Student: This site on endoribonuclease YbeY from Lachnospiraceae has exposed phenylalanines and a methionine among acidic side chains. How does a binder cover the greasy surface while accommodating the charges around it? We begin with a 73-residue minibinder.

Target: MIFCVENEVDAKFDFDIEEIARSVCEEVLRSENFPEEAQINMLITDDEGIHEMNREFRDIDRETDVLSFPNIEYETPGDFSVLNGPDRCNMVDPDNGSIYLGDIVINEKRVRSQALEYGHSEKREFAFLTAHSMFHLCGYDHMEEDEAKVMEQKQNDVLERLGITRDGN

Starting binder: MKKLTVKQNLILILLIMALLGVSYKEARQVHKNMDPEELEELLEEAAEEKYGDDEEKYAHMMSMIYQLFGYDQ

Predicted complex (target, then binder):
């Protein structure tokens, strides 16, 4: 996996942001049986930064906890046969030969406030939002109740396999 | 050629989306497949066409384009 993270706001946590983000991304790719080397970029920002992206470029005048930008359109979530289809050349990074999955933007303020609200660690909330974004990059969605249950279960399974639990781990 | 940060790359992709009216996936293809100088000119033209009557917005868009394409003088 090729993973780049930029912490533009110099957010401070009691865990290593890059280490946790890499572990979560690798576990999602492994659990989904992703067949090739993936590339993901992550930006850590705050309420103002994510609000500005929404307002300036997407005509959305609000902040949110995470933005996910999938580069691949799947017919079925987690079905990577599209990588062998006619659109493959548009998915491959010519510099390194990896499959570019997309970009993730995390709002560090929402990591903290949601951890407090939900009663678990900031590490767990950060890992949860990272996993959530990764499943979006793999074609999962939560527009329907059944889809939301599948996606939520997959996110929880990833965190459990990594030992990142509600009990402050 | 200046190497862009994670944020700068994302802002460039979002700017292509907004100015050309294309999807994220299409904007990434434009960025990877187009010569940087041609892309800069295309974005400048699109900014004028879309925001030429809004002096403040046009100036803001042009400033972002110049920063991303590395006018380091």
């Amino acid at each position: 996996m090729i993973f780049c993270v930029e912490n533009e706001v110099d957010a401070k946590f009691d865990f290593d942001i890059e280490e946790i983000a890499r572990s979560v991304c690798e576990e999602v790719l492994r659990s989904e049986n992703f067949p090739e080397e993936a590339q993901i970029n992550m930006l850590i920002t705050d309420d103002e930064g994510i609000h500005e992206m929404n307002r300036e470029f997407r005509d959305i005048d609000r902040e949110t906890d995470v933005l996910s930008f999938p580069n691949i359109e799947y017919e079925t979530p987690g079905d990577f046969s599209v990588l062998n289809g006619p659109d493959r050349c548009n998915m491959v990074d010519p510099d390194n030969g990896s499959i570019y999955l997309g970009d993730i933007v995390i709002n560090e303020k929402r990591v903290r406030s949601q951890a407090l609200e939900y009663g678990h660690s900031e590490k767990r909330e950060f890992a949860f939002l990272t996993a959530h974004s990764m499943f979006h990059l793999c074609g999962y969605d939560h527009m329907e109740e059944d889809e939301a249950k599948v996606m939520e279960q997959k996110q929880n399974d990833v965190l459990e396999r990594l030992g990142i639990t509600r009990d402050g781990n | 050629m200046k190497k862009l940060t994670v944020k700068q790359n994302l802002i460039l992709i979002l700017l292509i989306m907004a100015l050309l009216g294309v999807s994220y996936k299409e904007a990434r293809q434009v960025h990877k497949n187009m010569d940087p100088e041609e892309l800069e000119e295309l974005l400048e033209e699109a900014a004028e066409e879309k925001y030429g009557d809004d002096e403040e917005k046009y100036a803001h868009m042009m400033s972002m384009i110049y920063q991303l394409f590395g006018y380091d003088q």

Tutor: The binder's helix 1 lies across target Met53, Phe57 and Phe69, helix 2 meets the region around target Asn71 and Asn90, and helix 4 faces target Glu56. All structures and outcomes here are computed, with nothing measured.

Student: Is V6I+H60Q predicted to be good or bad for binding?

Tutor: Neither. In helix 1, Ile6 adds contact with target Val5, while Gln60 keeps histidine's hydrogen bond to target Glu56. Binder Thr5 loses its bond to target Glu6. The parent sequence, our best so far, stays.

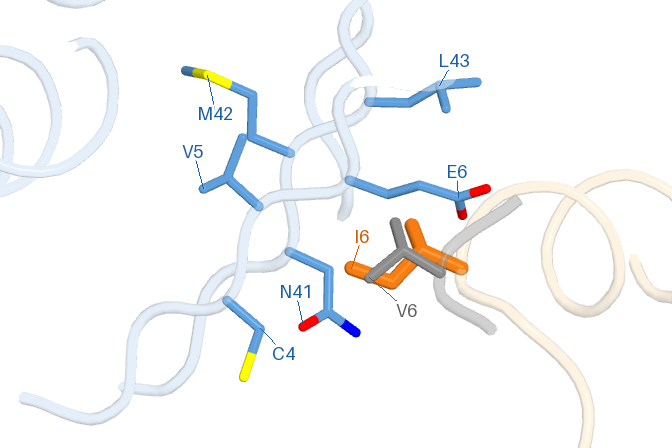
V6I, old side chain gray and new orange, with target Cys4, Val5, Glu6 and Asn41 in blue. Only one of the repeated predictions is pictured each time, with dashes for its possible hydrogen bonds; the description keeps to bonds found in a majority of the models.

Student: Does L14V+K32R make the modelled binder stickier?

Tutor: No, far less sticky. Leu14 spans target Met53, Phe57 and Phe69, whereas valine reaches only Phe57. Arg32 gains hydrogen bonds around target Asn90, which apparently cannot offset the lost hydrophobic cover.

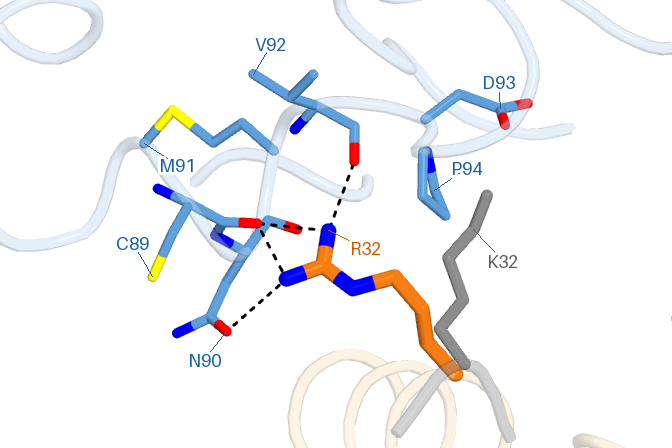
K32R beside target Cys89, Asn90, Val92 and Pro94.

Student: Is the I11Y+A18Q candidate expected to bind more tightly than the parent sequence?

Tutor: No, about as tightly. Ile11 touches only target Phe57; tyrosine also reaches Met53 and hydrogen-bonds to Glu52. Gln18, like alanine, rests against target Phe57. The added contacts bring no clear net gain.

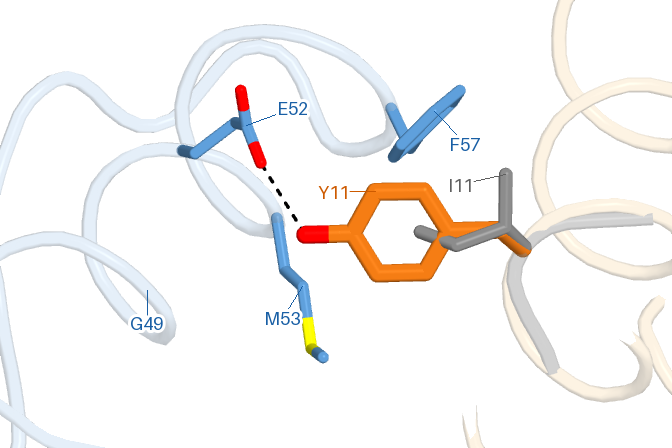
I11Y with target Glu52, Met53 and Phe57.

Student: With I11Y+Y24F+E40K, does the binder become less sticky in the prediction?

Tutor: No, stickier, and this becomes the parent sequence. Tyr11 again reaches target Glu52 and Met53. In helix 2, Phe24 gives up tyrosine's hydrogen bond to target Asp103 and sits against Phe69 and Tyr100, aromatic neighbours that may suit a plain ring. Position 40, in helix 3, has no lasting target contact either way. No substitution can be credited alone.

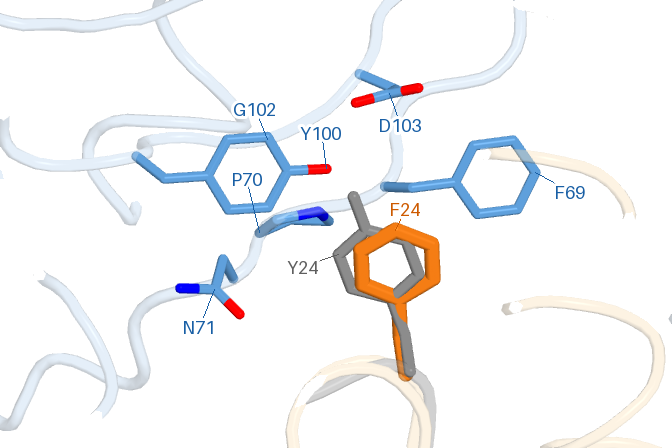
Y24F among target Phe69, Asn71, Tyr100 and Asp103.

Student: If the parent sequence acquires F24M+Q29M, which way does predicted binding move?

Tutor: Downward, most likely. Met24 keeps target Phe69 but loses Tyr100, and Met29 only grazes target Asn90, where glutamine rests. A flexible chain may replace the ring poorly.

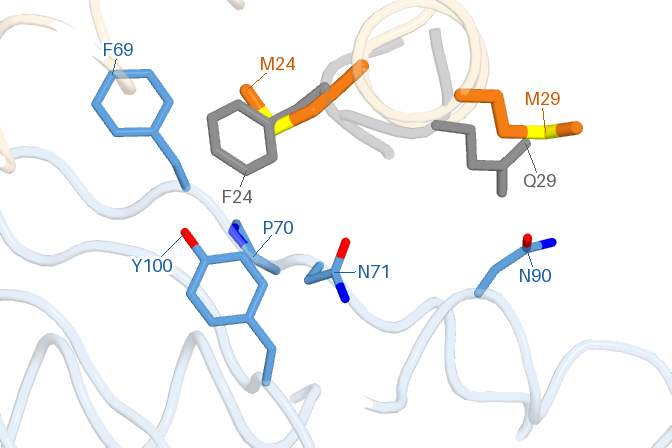
F24M+Q29M near target Phe69, Asn90 and Tyr100.

Student: What's the computed binding outcome of Y11V+F24Y?

Tutor: A reduction. Val11 keeps target Phe57 but loses Glu52 and Met53. Tyr24 regains the bond to target Asp103 and leaves Tyr100. This suggests that position 11, 24 or both contribute to the earlier gain.

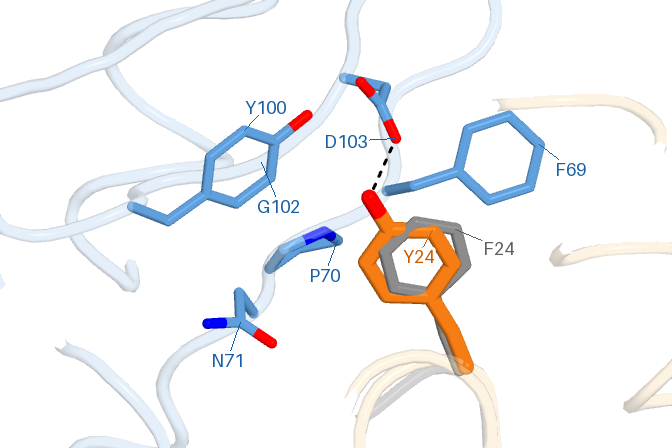
F24Y with target Phe69, Pro70, Asn71 and Asp103.

Student: Good or bad for predicted binding: Y11D+R28Y?

Tutor: Bad. Asp11 hardly reaches target Met53 and Phe57, and replaces a hydrogen bond to Glu52 with a potentially repelling charge. Tyr28 keeps target Tyr100 but loses arginine's bond to the Asn90 backbone.

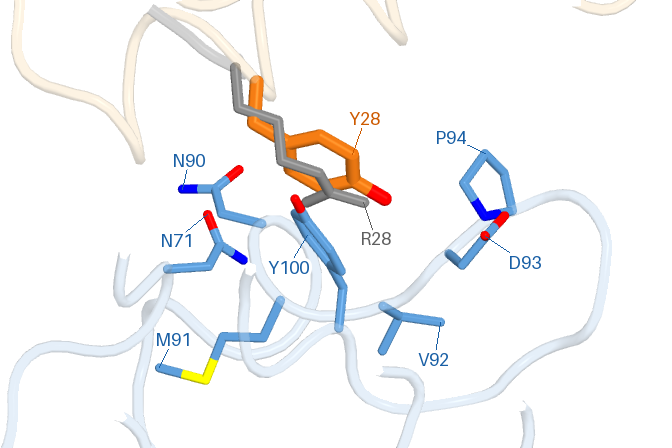
R28Y beside target Asn90 and Tyr100.

Student: Should we expect V6I+E26Q+M61K to make it stickier?

Tutor: No, less sticky. Lys61 forms a salt bridge with target Glu56, which methionine only brushes, and Ile6 adds target Val5. Position 26 stays off the interface. Binder Thr5 loses its hydrogen bond, but the contacts don't clearly explain the decline.

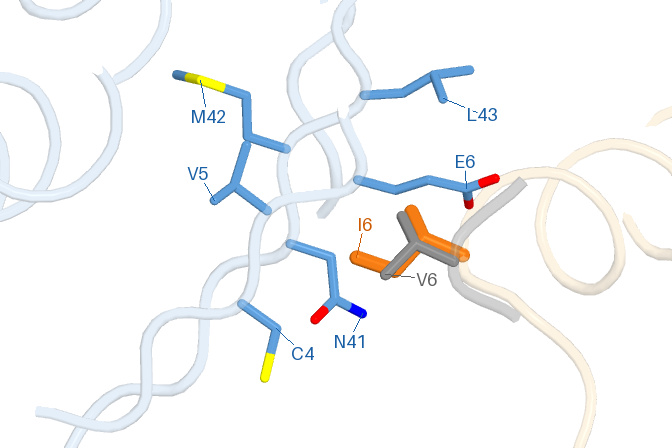
V6I against target Cys4, Val5, Glu6 and Asn41.

Student: Is K25N+H60R predicted to bind more tightly?

Tutor: Yes, and it becomes the parent sequence. Position 25 trades a salt bridge with target Asp87 for hydrogen bonds to Asn71's side chain and the backbones of Asn71 and Asn90. Arg60 adds a salt bridge to histidine's contact with target Glu56, despite the target's nearby Arg55. Either substitution could be responsible.

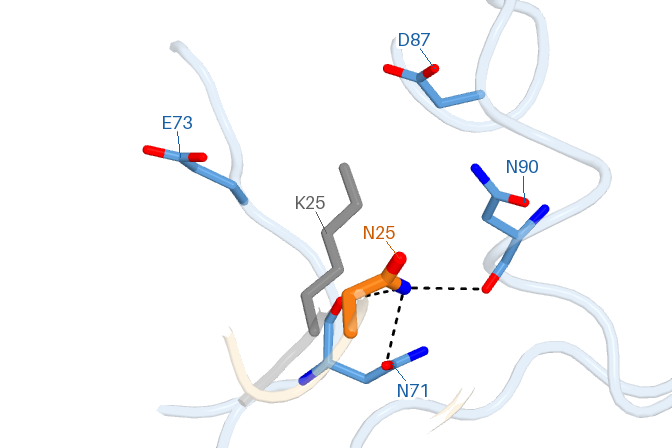
K25N among target Asn71, Asp87 and Asn90.

Student: Does V6I+E26Q leave the modelled binder less sticky?

Tutor: No, about equally sticky. Ile6 gains target Val5 but loses Leu43, binder Thr5 again loses its bond, and position 26 remains out of contact.

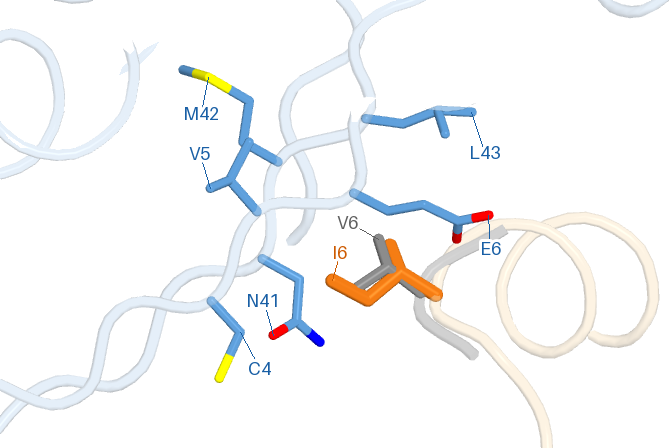
V6I near target Val5, Glu6 and Leu43.

Student: Suppose we add V6I+Q29M+M61K. Where does computed binding go?

Tutor: Probably nowhere. Ile6 makes the same trade, and Met29 loses glutamine's bond to the target's Asn90 backbone. Lys61 gains a salt bridge to target Glu56 while binder Lys57 loses its own, so the lysines may just swap roles.

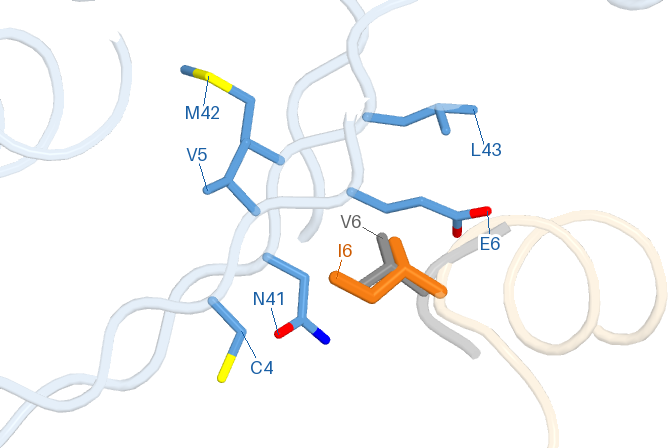
V6I alongside target Cys4, Val5 and Asn41.

Student: What's the predicted outcome of L15W+M64R?

Tutor: A large reduction. Trp15 touches target Phe57, as leucine does. Arg64 exchanges methionine's packing against target Glu52, Glu56 and Phe57 for a salt bridge to Glu52, and binder Ala18 also leaves that phenylalanine. The fit around its ring probably suffers.

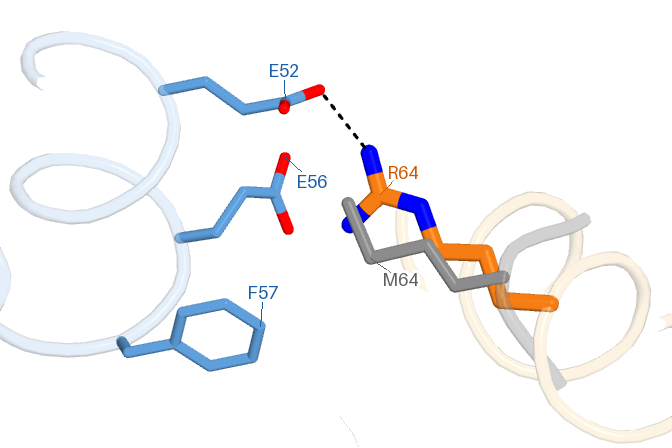
M64R with target Glu52, Glu56 and Phe57.

Student: Is L15K+R60A good or bad for modelled binding?

Tutor: Very bad. Lys15 abandons target Phe57 for a salt bridge with Glu56, while Ala60 loses arginine's hold on that glutamate. The binder shifts, separating its Tyr11 from target Phe57 and its Leu14 from target Phe69. A charge in this greasy face may drive the rearrangement.

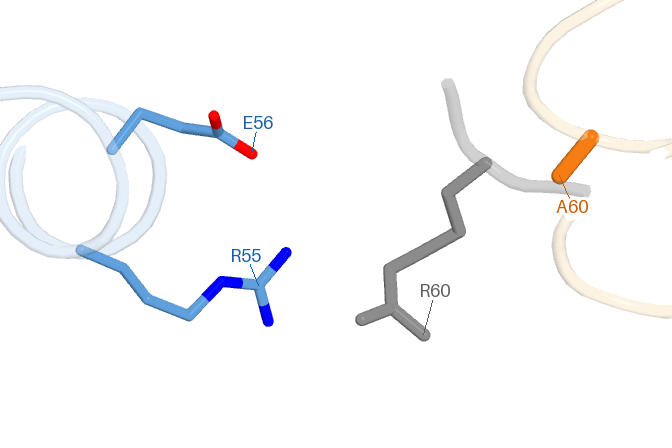
R60A beside target Arg55 and Glu56.

Student: Is R28N+R60Q+M61F expected to make it stickier?

Tutor: No, about equally sticky. Asn28 keeps target Tyr100 but loses the backbone bonds to Asn90 and Val92. Gln60 loses the salt bridge, and both it and Phe61 only skim target Glu56. Binder Lys57 switches to target Asp59. Neither arginine seems essential in this combination.

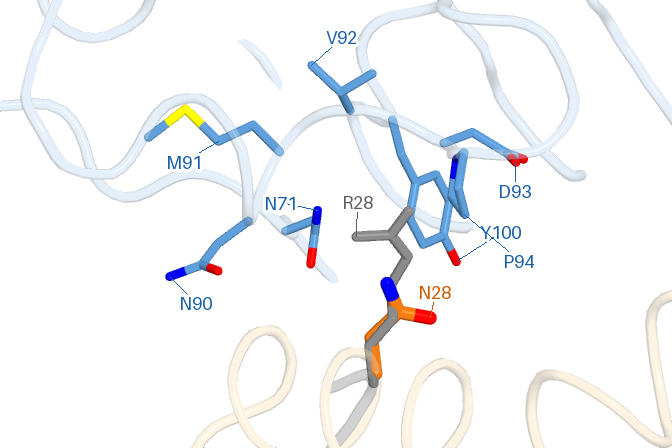
R28N near target Asn90, Val92 and Tyr100.

Student: Does the Y11F+R28Y+K57R candidate bind more tightly in the prediction?

Tutor: No, about as tightly. Phe11 loses the hydrogen bond to target Glu52 but keeps tyrosine's packing, suggesting that the ring matters more than the hydroxyl. Tyr28 keeps target Tyr100 without arginine's backbone bonds, and Arg57 moves the salt bridge from target Glu56 to Asp59.

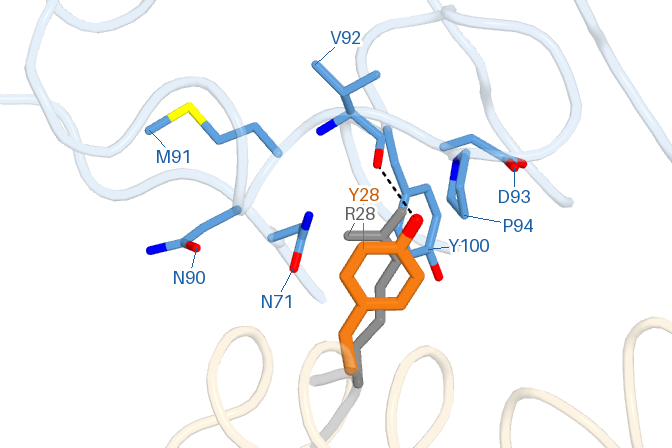
R28Y with target Asn90, Val92 and Tyr100.

Student: With L14E+K57P, is the binder predicted to become less sticky?

Tutor: Yes, much less. Glu14 gains a salt bridge to target Arg58 but lays a charge against Phe57 and Phe69, where shedding water is probably costlier than for leucine. Pro57 loses the bridge to target Glu56 and may disturb helix 4.

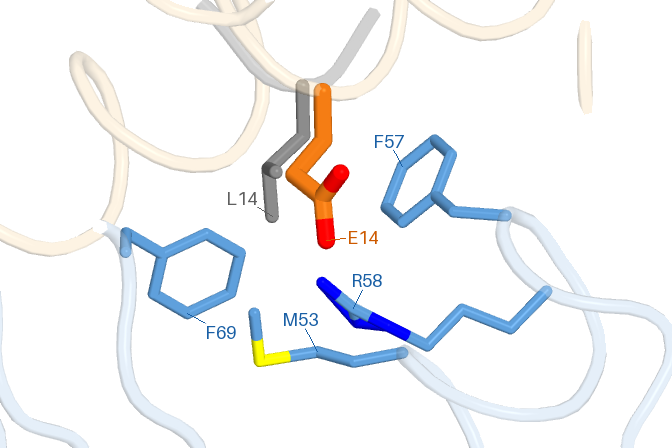
L14E among target Phe57, Arg58 and Phe69.

Student: If the parent sequence takes L10R+L14M, which way does modelled binding move?

Tutor: Sharply downward, most likely. Arg10 pairs with target Asp103 but surrenders leucine's contacts with Met53 and Phe69. Met14 keeps both target phenylalanines and adds Met53, so arginine is the likelier cause.

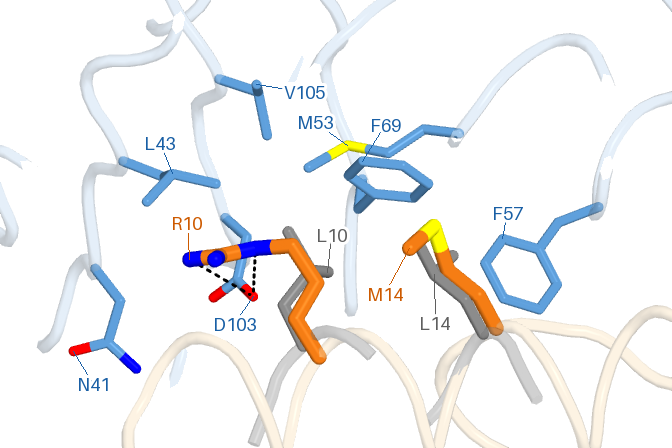
L10R+L14M with target Met53, Phe57, Phe69 and Asp103.

Student: What's the expected binding outcome of K7M+L15W?

Tutor: A large reduction. Met7 keeps lysine's packing but loses its salt bridge to target Glu8. Trp15 still meets target Phe57, while binder Phe24 loses target Asn71 and Tyr100. Both candidates with Trp15 fare badly, hinting at excess bulk, though neither isolates it.

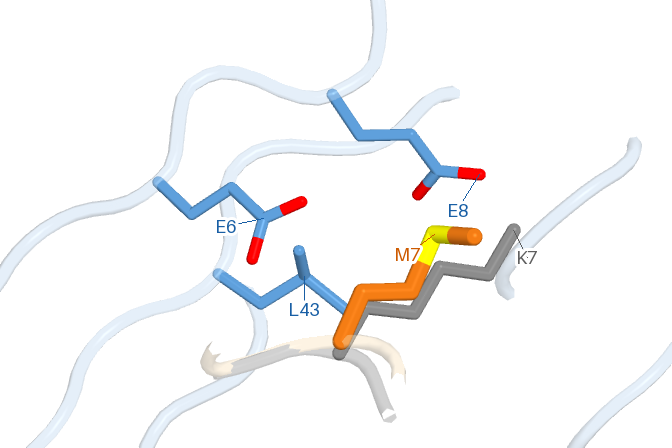
K7M beside target Glu6, Glu8 and Leu43.

Student: Which design comes out best overall?

Tutor: The one carrying I11Y+Y24F+K25N+E40K+H60R. It is predicted to bind far better than the start, with a confidently modelled interface.

Final binder: MKKLTVKQNLYLILLIMALLGVSFNEARQVHKNMDPEELKELLEEAAEEKYGDDEEKYARMMSMIYQLFGYDQ

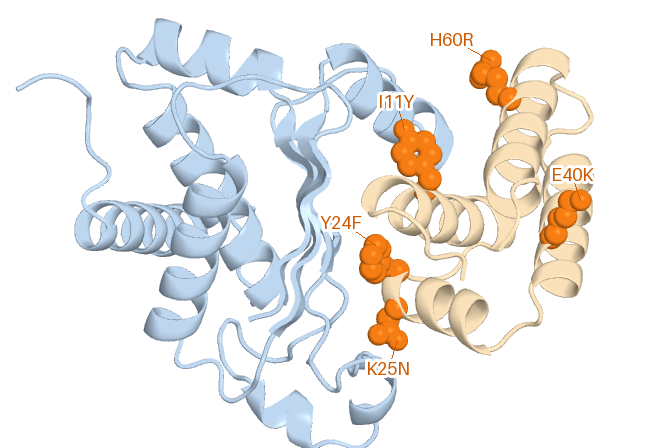
The final complex, target pale blue and binder pale orange, with side chains that differ from the start as orange spheres.

Student: So what does this target want from a binder?

Tutor: The predictions favor a hydrophobic centre: binder leucines at 10, 14 and 15 and an aromatic ring at 11, covering target Met53, Phe57 and Phe69, with binder Phe24 against target Phe69 and Tyr100. Around it they favor polar partners: binder Lys7 for target Glu8, binder Asn25 for target Asn71 and Asn90, and basic helix 4 residues near target Glu56, whose exact placement seems flexible. Since substitutions come in groups, these individual roles are inferences. The patterns to avoid are charges at binder 10, 11, 14 or 15, small side chains at 11 or 14, tryptophan at 15, and giving up central hydrophobic contact for a salt bridge.